# A minibinder on the helical surface of RamA

The binder covers a largely helical surface of RamA, a DNA-binding transcriptional regulator from Pantoea coffeiphila. This surface combines an exposed tryptophan, several arginines and patches of nonpolar side chains. The 81-residue minibinder meets it with helix 2, helix 3 and a C-terminal loop.

Target sequence: MDFQQETVDDILPWIDEHIGLPLHIQDVAARSGYSKWYFQRLFRQRMNQTLGSYIRERRLYYASQDLALTELTVLDIALRYGFESQQSFTRLFTRYFKAPPARWRRTQR

Starting binder sequence: MSPAALILILFIFNFLFNHDEDFYPFAGRGDTNPDGTDFDDEEDAALEALFELEEEAAESGDADLREAYLILVAEFIRRQQ

Structure prediction before any mutation:
């Protein structure tokens, strides 16, 4: 029996499609057909960053677009992209963008 | 063994054997993952250190370093179960 094999590149659109849903390593790895360890290693080799780091950055990227392009509240945006609270989202967003979400939004207008 | 490799080993070891969810009970109740996602910053850092250690072992050809890497990887995999 041959395991179905998917490349990292084939998984990237799937990650974007599911960016607002739970993305556990076992679910991503199962999609790929590889073990948890082997997929994470393959991902790091292909993308030069860990799977977790990539997902975090994609969620922040999509959140930043909603901040700039919509009137959704910071809380609504945080929940849309899988953050458990506005506080957690604000801390991570600020670390990445160097400004809190509401302040950053104002600079984009 | 280079000082950089030793630092990686100690960091990975500390994560695997001294990282205790009870150590962060109040900082991480409902928010045990500091970034509020499915992935843990400390686990991601340990994983990156493992990949860096793999590269160092391959470049050096140091059999002891390779053995240390394999031991740490085996424990990391066991904990992901």
């Amino acid at each position: 029996m041959d395991f179905q094999q998917e490349t990292v590149d084939d998984i990237l659109p799937w990650i974007d499609e599911h960016i607002g849903l739970p993305l556990h390593i076992q679910d991503v790895a199962a999609r790929s057909g590889y073990s948890k360890w082997y997929f994470q290693r393959l991902f790091r080799q292909r993308m030069n960053q860990t799977l977790g780091s990539y997902i975090r950055e994609r969620r922040l990227y999509y959140a930043s677009q909603d901040l700039a392009l919509t009137e959704l509240t910071v809380l609504d945006i945080a929940l849309r992209y899988g953050f458990e609270s506005q506080q957690s989202f604000t801390r991570l967003f600020t670390r990445y963008f160097k400004a809190p979400p509401a302040r950053w939004r104002r600079t984009q207008r | 063994m280079s000082p950089a490799a030793l630092i990686l080993i100690l960091f990975i070891f500390n994560f695997l054997f001294n990282h205790d969810e009870d150590f962060y009970p109040f900082a991480g109740r409902g928010d045990t993952n500091p970034d509020g996602t499915d992935f843990d910053d400390e686990e991601d850092a340990a994983l990156e250190a493992l990949f860096e250690l793999e590269e160092e072992a391959a470049e050096s050809g140091d059999a002891d370093l390779r053995e240390a890497y394999l031991i740490l990887v085996a424990e990391f995999i066991r904990r992901q179960q």

Every structure and binding outcome here comes from computation rather than experiment. Each variant is compared with the baseline, meaning the best design up to that point. RamA residues are marked as the target's, and all others belong to the binder.

## The charged side of helix 2 and the target tryptophan

The variant D35->L + E48->R + Y69->A is predicted to be very harmful. In the starting design, E48 on helix 2 forms a salt bridge with target R44, while D35 on the same helix grazes target S88 and Y69 on helix 3 grazes target W37. The variant cannot be placed reliably. Repulsion between R48 and target R44 is a plausible cause, although the swaps cannot be separated.

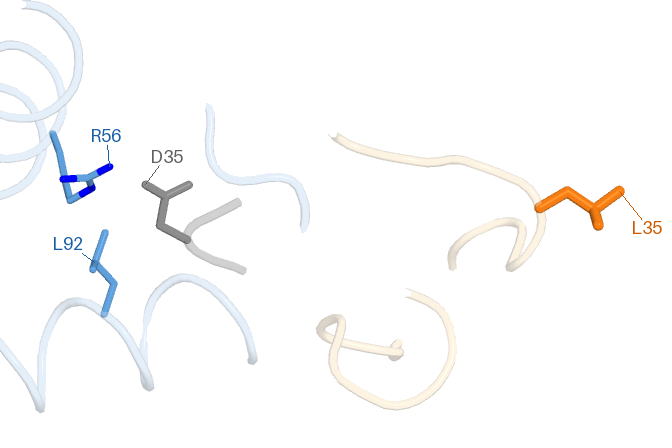
D35->L near target R56 and L92, with the variant laid onto the earlier pose, the old side chain gray, the new one orange and target residues blue. Dashes in these pictures mark polar contacts in a single prediction; the text counts only contacts that most of the models share.

D41->E + F51->L, both on helix 2, is predicted to be helpful and becomes the baseline. The longer acid at position 41 trades a salt bridge with target R56 for one with target R95. Leucine rests against target W37, R41 and R44 as phenylalanine does, so these contacts need no aromatic ring. Elsewhere, P34 and D35 gain backbone hydrogen bonds to the target, and E55 loses its pairing with target R44. Either swap could account for the gain.

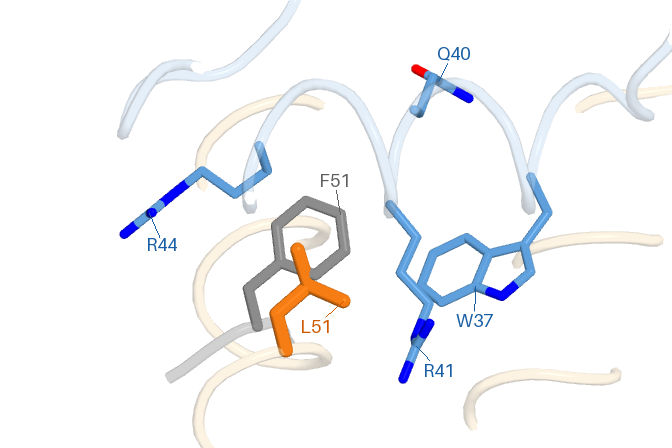
F51->L beside target W37, Q40, R41 and R44.

A harmful effect is predicted for L51->Q + I77->V. Glutamine stays against target R41 and R44 but leaves target W37, whereas valine on helix 3 keeps the contact that I77 makes with that tryptophan. Reduced nonpolar cover of the ring may outweigh the salt bridges that E52 and E55 gain with target R44.

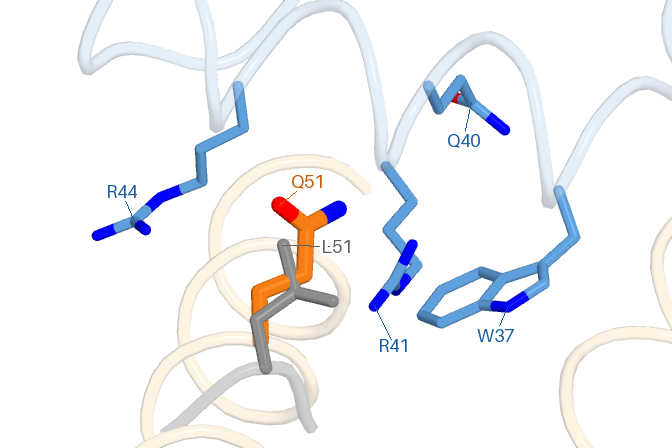
L51->Q with target W37, Q40, R41 and R44.

T37->V + Y69->F + I77->L is predicted to be helpful, and all three swaps are carried forward. The pose shifts, and position 37 on helix 2 moves from target L23 to target F83. F69 now lies against target W37, which the tyrosine only skims. L77 keeps the tryptophan contact and also meets target K36, accepting a hydrogen bond through its backbone. E54 gains a hydrogen bond to target W37 and D44 one to target T50, while P34 and D35 give up their recently gained bonds. Fuller enclosure of the tryptophan may explain the improvement.

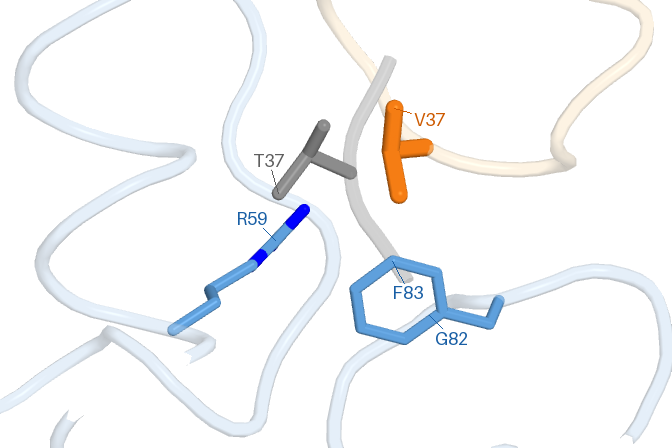
T37->V near target R59, G82 and F83, with the old binder laid onto the new pose.

## The middle of helix 2 and the C-terminal loop

The combination D35->N + F69->L + Q81->Y is predicted to be strongly harmful. In the baseline, D35 touches target S88 and pairs with target R91, F69 meets target W37, and the terminal Q81 lies against target H24 while sharing a backbone hydrogen bond with target I25. No dependable arrangement emerges for the variant, so the lost charge, the lost ring and the bulkier terminus all remain possible causes.

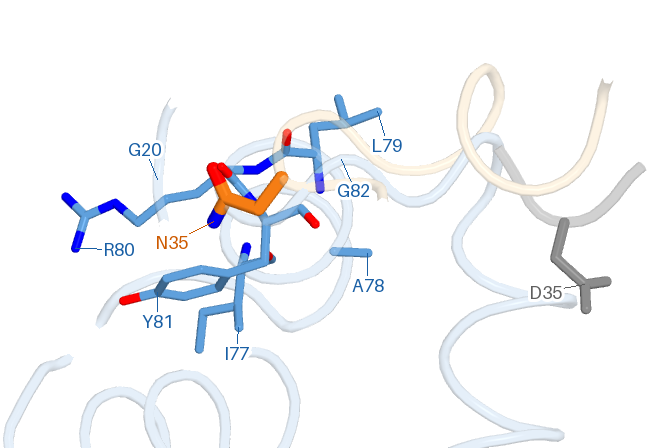
D35->N laid onto the earlier pose, near target G20 and the target stretch from I77 to G82.

For L47->N + E48->H, the prediction is again very harmful. Baseline L47 nestles among target W37, Q40 and T50, and E48 lies along target R44 and T50, pairing with the arginine. The variant's position is uncertain. It probably suffers from replacing both a nonpolar contact and a complementary charge in the middle of helix 2.

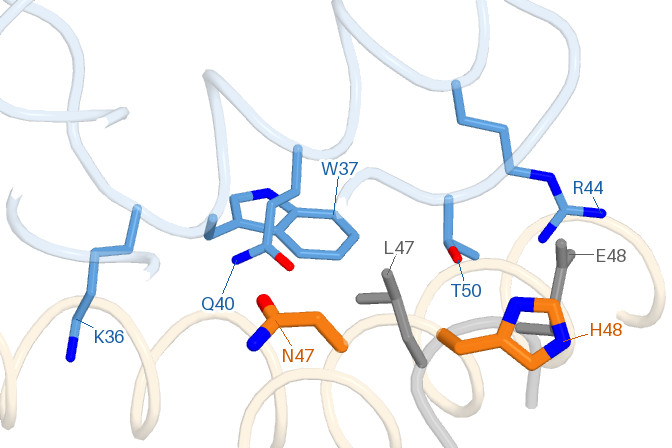
L47->N + E48->H with target K36, W37, Q40, R44 and T50.

F39->Y + D40->E + D44->P is predicted to be severely harmful. Before the swaps, F39 contacts target I25, G52 and I55, D40 brushes target R56, and D44 bonds to target T50 and R56. The variant has no trustworthy placement. Proline is a reasonable suspect, since it removes the carboxylate at position 44 and tends to disrupt helices.

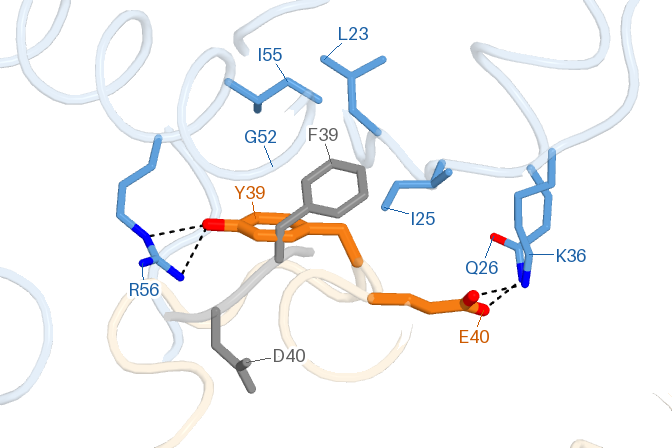
F39->Y + D40->E near target I25, G52, I55 and R56.

A very harmful result is also predicted for V37->W + Q80->K. Tryptophan leaves target F83 and spreads over a neighbouring patch that includes target P22, R59 and Y81. In the loop, lysine loses the hydrogen bonds that Q80 makes to target K36 and Q40 and scarcely reaches target I25. L77 also loses its bond to target K36. The broader contact at position 37 apparently cannot compensate for a loosened C-terminal end.

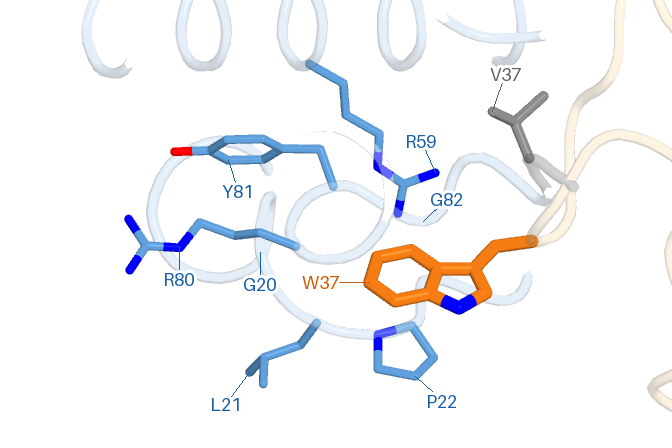
V37->W among target G20, L21, P22, R59, Y81 and G82.

D40->R + E54->D + F69->M is predicted to be harmful. Position 40 remains at the fringe of target R56 with either charge. The shorter D54 on helix 2 still touches target W37 but loses the hydrogen bond to it and the salt bridge with target R41. Methionine makes no lasting contact where F69 meets the tryptophan. These losses suggest that the reach of glutamate and the flat face of phenylalanine suit this site.

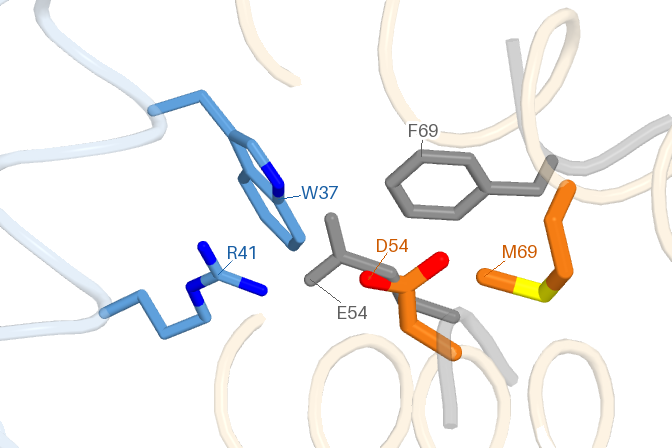
E54->D + F69->M beside target W37 and R41.

## Positions 35 to 40 and the rim of the tryptophan site

The swaps V37->D + D38->E + L77->I are predicted to be very harmful together. D37 keeps target F83 and adds target R56. E38 pairs with target R91 and R95, abandoning the hydrogen bond from D38 to the backbone of target L23 and its salt bridge with target R59. I77 retains target W37 but loses target K36, and E54 comes away from the tryptophan. The new charge pairs seem a poor exchange for these contacts.

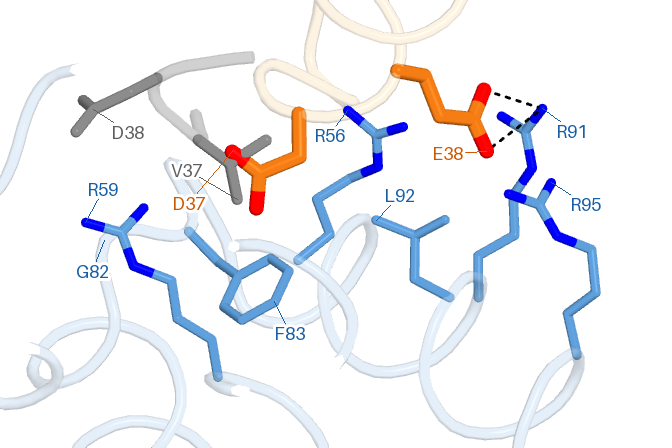
V37->D + D38->E with target R56, R59, F83, R91 and R95.

D38->S + Q80->M is likewise predicted to be strongly harmful. Neither new side chain holds a stable contact, so position 38 releases target L23 and R59, and position 80 releases target I25, K36 and Q40. Serine is probably too short to reach its partners, and methionine lacks the amide with which glutamine forms hydrogen bonds.

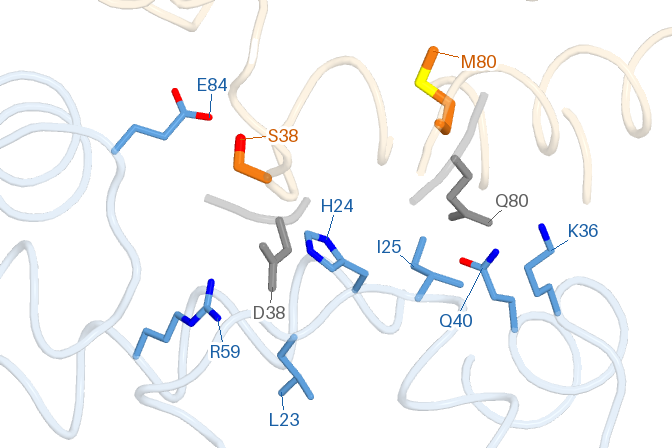
D38->S + Q80->M near target L23, I25, K36, Q40 and R59.

The prediction for E48->W + L51->Q is very harmful. Tryptophan still lies along target R44 and T50 but cannot form the salt bridge of E48. Q51 keeps all of leucine's neighbours here and adds a hydrogen bond to target R44. With so much contact preserved, the likely costs are the missing charge at position 48 and a polar amide against target W37.

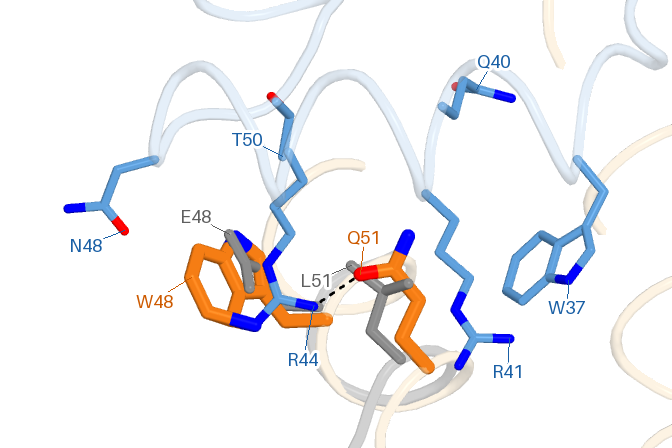
E48->W + L51->Q beside target W37, R41, R44 and T50.

D35->P + F69->S is predicted to be severely harmful. The swaps remove the acid that pairs with target R91 and the ring that rests on target W37, and the binder finds no well-defined position. Proline may distort helix 2, while serine offers the tryptophan little surface.

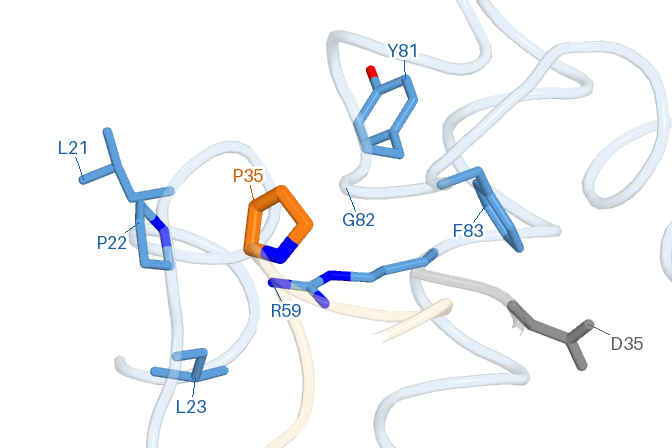
D35->P laid onto the earlier pose, near target P22, L23, R59 and F83.

D38->I + L47->Q + V73->I is also predicted to be very harmful. Isoleucine at position 38 cannot reproduce the polar bonds to target L23 and R59 and disengages. Q47 retains target W37, Q40 and T50, and I73 on helix 3 meets target W37 as valine does. The visible loss is at position 38, although greater polarity at position 47 may contribute.

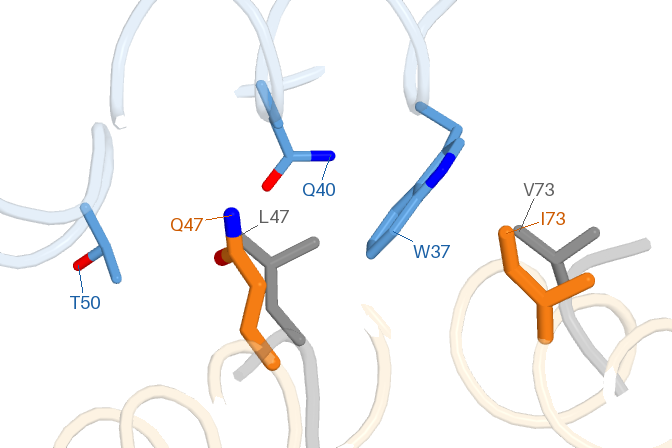
L47->Q + V73->I with target W37, Q40 and T50.

A strongly harmful effect is predicted for D35->L + L77->Y. The pose shifts, and position 35 exchanges target S88 and R91 for target P22, L23 and G82. Tyrosine stays against target K36 and W37 but lacks the backbone hydrogen bond of L77. Q80 also loses target I25 and Q40, and F39 loses target I55, which suggests that the cost spreads beyond the swapped positions.

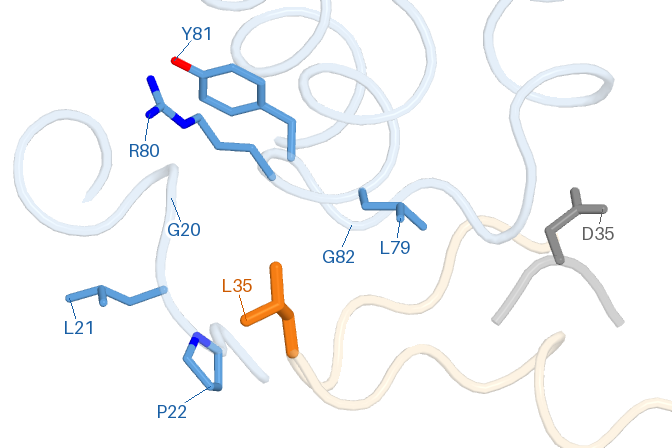
D35->L near target G20, P22, Y81 and G82, with the old binder laid onto the new pose.

V37->T + D38->Q is predicted to be harmless, with essentially no change, and the baseline stays as it is. Threonine, similar in shape to valine, keeps target F83. Glutamine gives up the salt bridge with target R59 but preserves the hydrogen bond to the backbone of target L23. The glutamate, serine and isoleucine variants all lose that bond, so in this pose it appears to matter more than the charge.

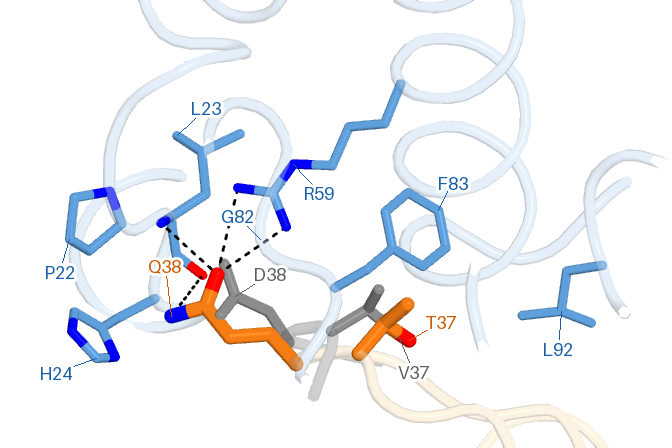
V37->T + D38->Q beside target L23, R59 and F83.

The variant V37->D + D40->E + F69->Y is predicted to be harmful. D37 keeps target F83 and adds hydrogen bonds to target E84 and S88, E40 turns a faint contact with target R56 into a salt bridge, and Y69 adds a hydrogen bond to target W37. However, E54 loses its hold on the tryptophan and F39 leaves target I55. The local gains do not explain the outcome, though these losses elsewhere might.

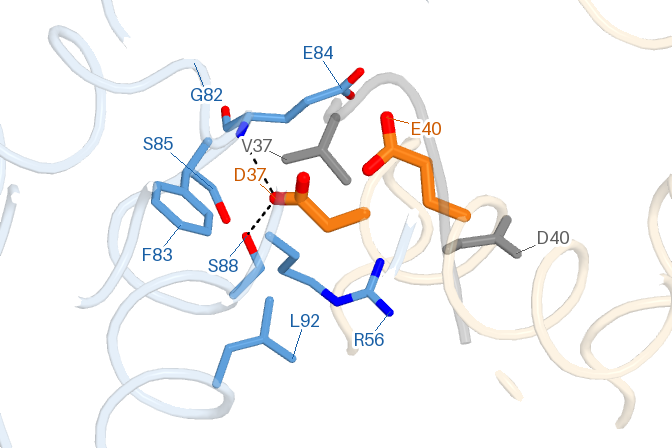
V37->D + D40->E near target R56, F83, E84 and S88, with the old binder laid onto the new pose.

F39->H + E54->I + Q80->V is predicted to be very harmful. In the baseline, F39 sits against target I25, G52 and I55, E54 bonds to target W37 and R41, and Q80 bonds to target K36 and Q40. The variant cannot be positioned with confidence. Isoleucine and valine have no side-chain hydrogen-bonding groups, which offers one explanation, while the share due to histidine is unknown.

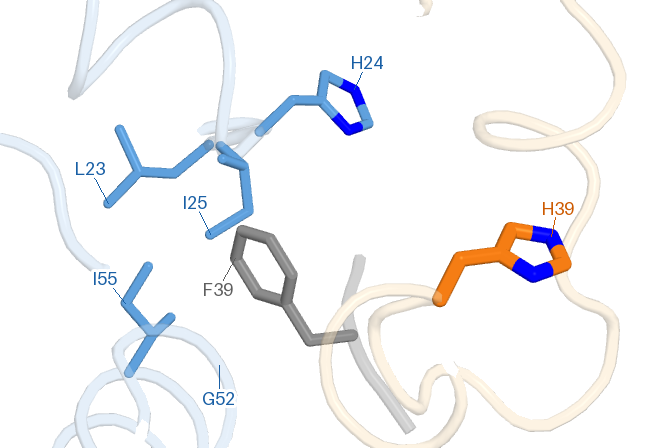
F39->H with target L23, H24, I25, G52 and I55.

F39->R + V73->K is predicted to be helpful and becomes the baseline. The pose shifts, and arginine gives up the contacts of F39 with target I25, G52 and I55 without finding a regular partner. K73 lies against target W37 as valine does, and D40 settles against target R56. Lysine can lay its long chain along an indole ring and attract it through its charge, but the contacts do not clearly explain the gain. The nonpolar contact at position 39 is evidently dispensable in this combination.

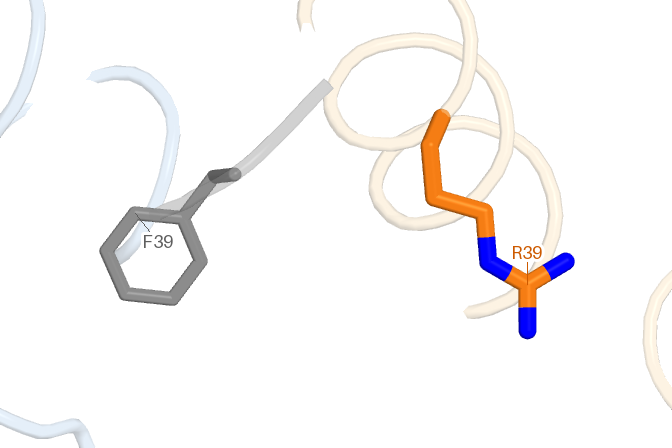
F39->R with the old binder laid onto the new pose and no target residue close enough to draw.

## The interface as a whole

This last baseline is the best design overall. It carries T37->V + F39->R + D41->E + F51->L + Y69->F + V73->K + I77->L, is predicted to be far better than the starting binder, and has a confidently modelled interface.

Final binder sequence: MSPAALILILFIFNFLFNHDEDFYPFAGRGDTNPDGVDRDEEEDAALEALLELEEEAAESGDADLREAFLILKAEFLRRQQ

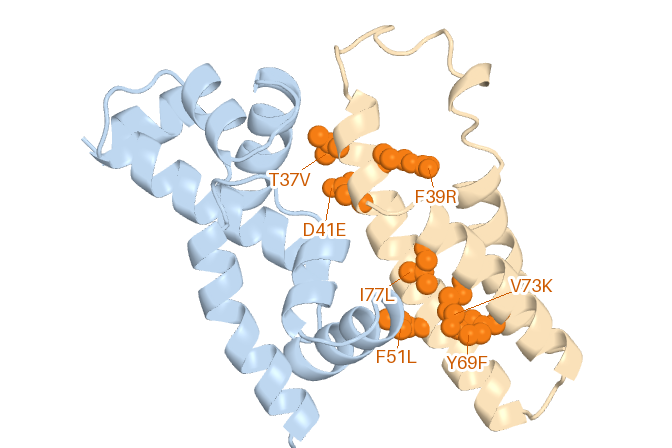
The whole final complex, with the target pale blue, the binder pale orange and side chains that differ from the start as orange spheres.

The predictions favor a binder that surrounds target W37 from two helices. Leucines at positions 47, 50, 51 and 77, phenylalanine at 69 and lysine at 73 cover the ring, while glutamate at 54 hydrogen-bonds to it and pairs with target R41. Along helix 2, acids match the other arginines: E41 with target R95, D44 with target R56 and E48 with target R44. At the C-terminal end, the favored arrangement has glutamine at 80 bonding to target Q40, the backbones of L77 and Q80 bonding to target K36, and the backbone of Q81 bonding to target I25.

Position 37 suits a small branched side chain such as valine or threonine. Aspartate or glutamine fares best at 38, although that position is not among the final contacts, and position 39 need not touch the target.

Because every variant combines swaps, preferences at single positions remain inferences. With that limit, the predictions argue against proline in helix 2, polar amides at 47 or 51, tryptophan or aspartate at 37, and replacing the acids at 35, 44, 48 and 54, the phenylalanine at 69 or the glutamine at 80. They favor keeping the tryptophan site and the loop's hydrogen bonds intact over adding contacts elsewhere.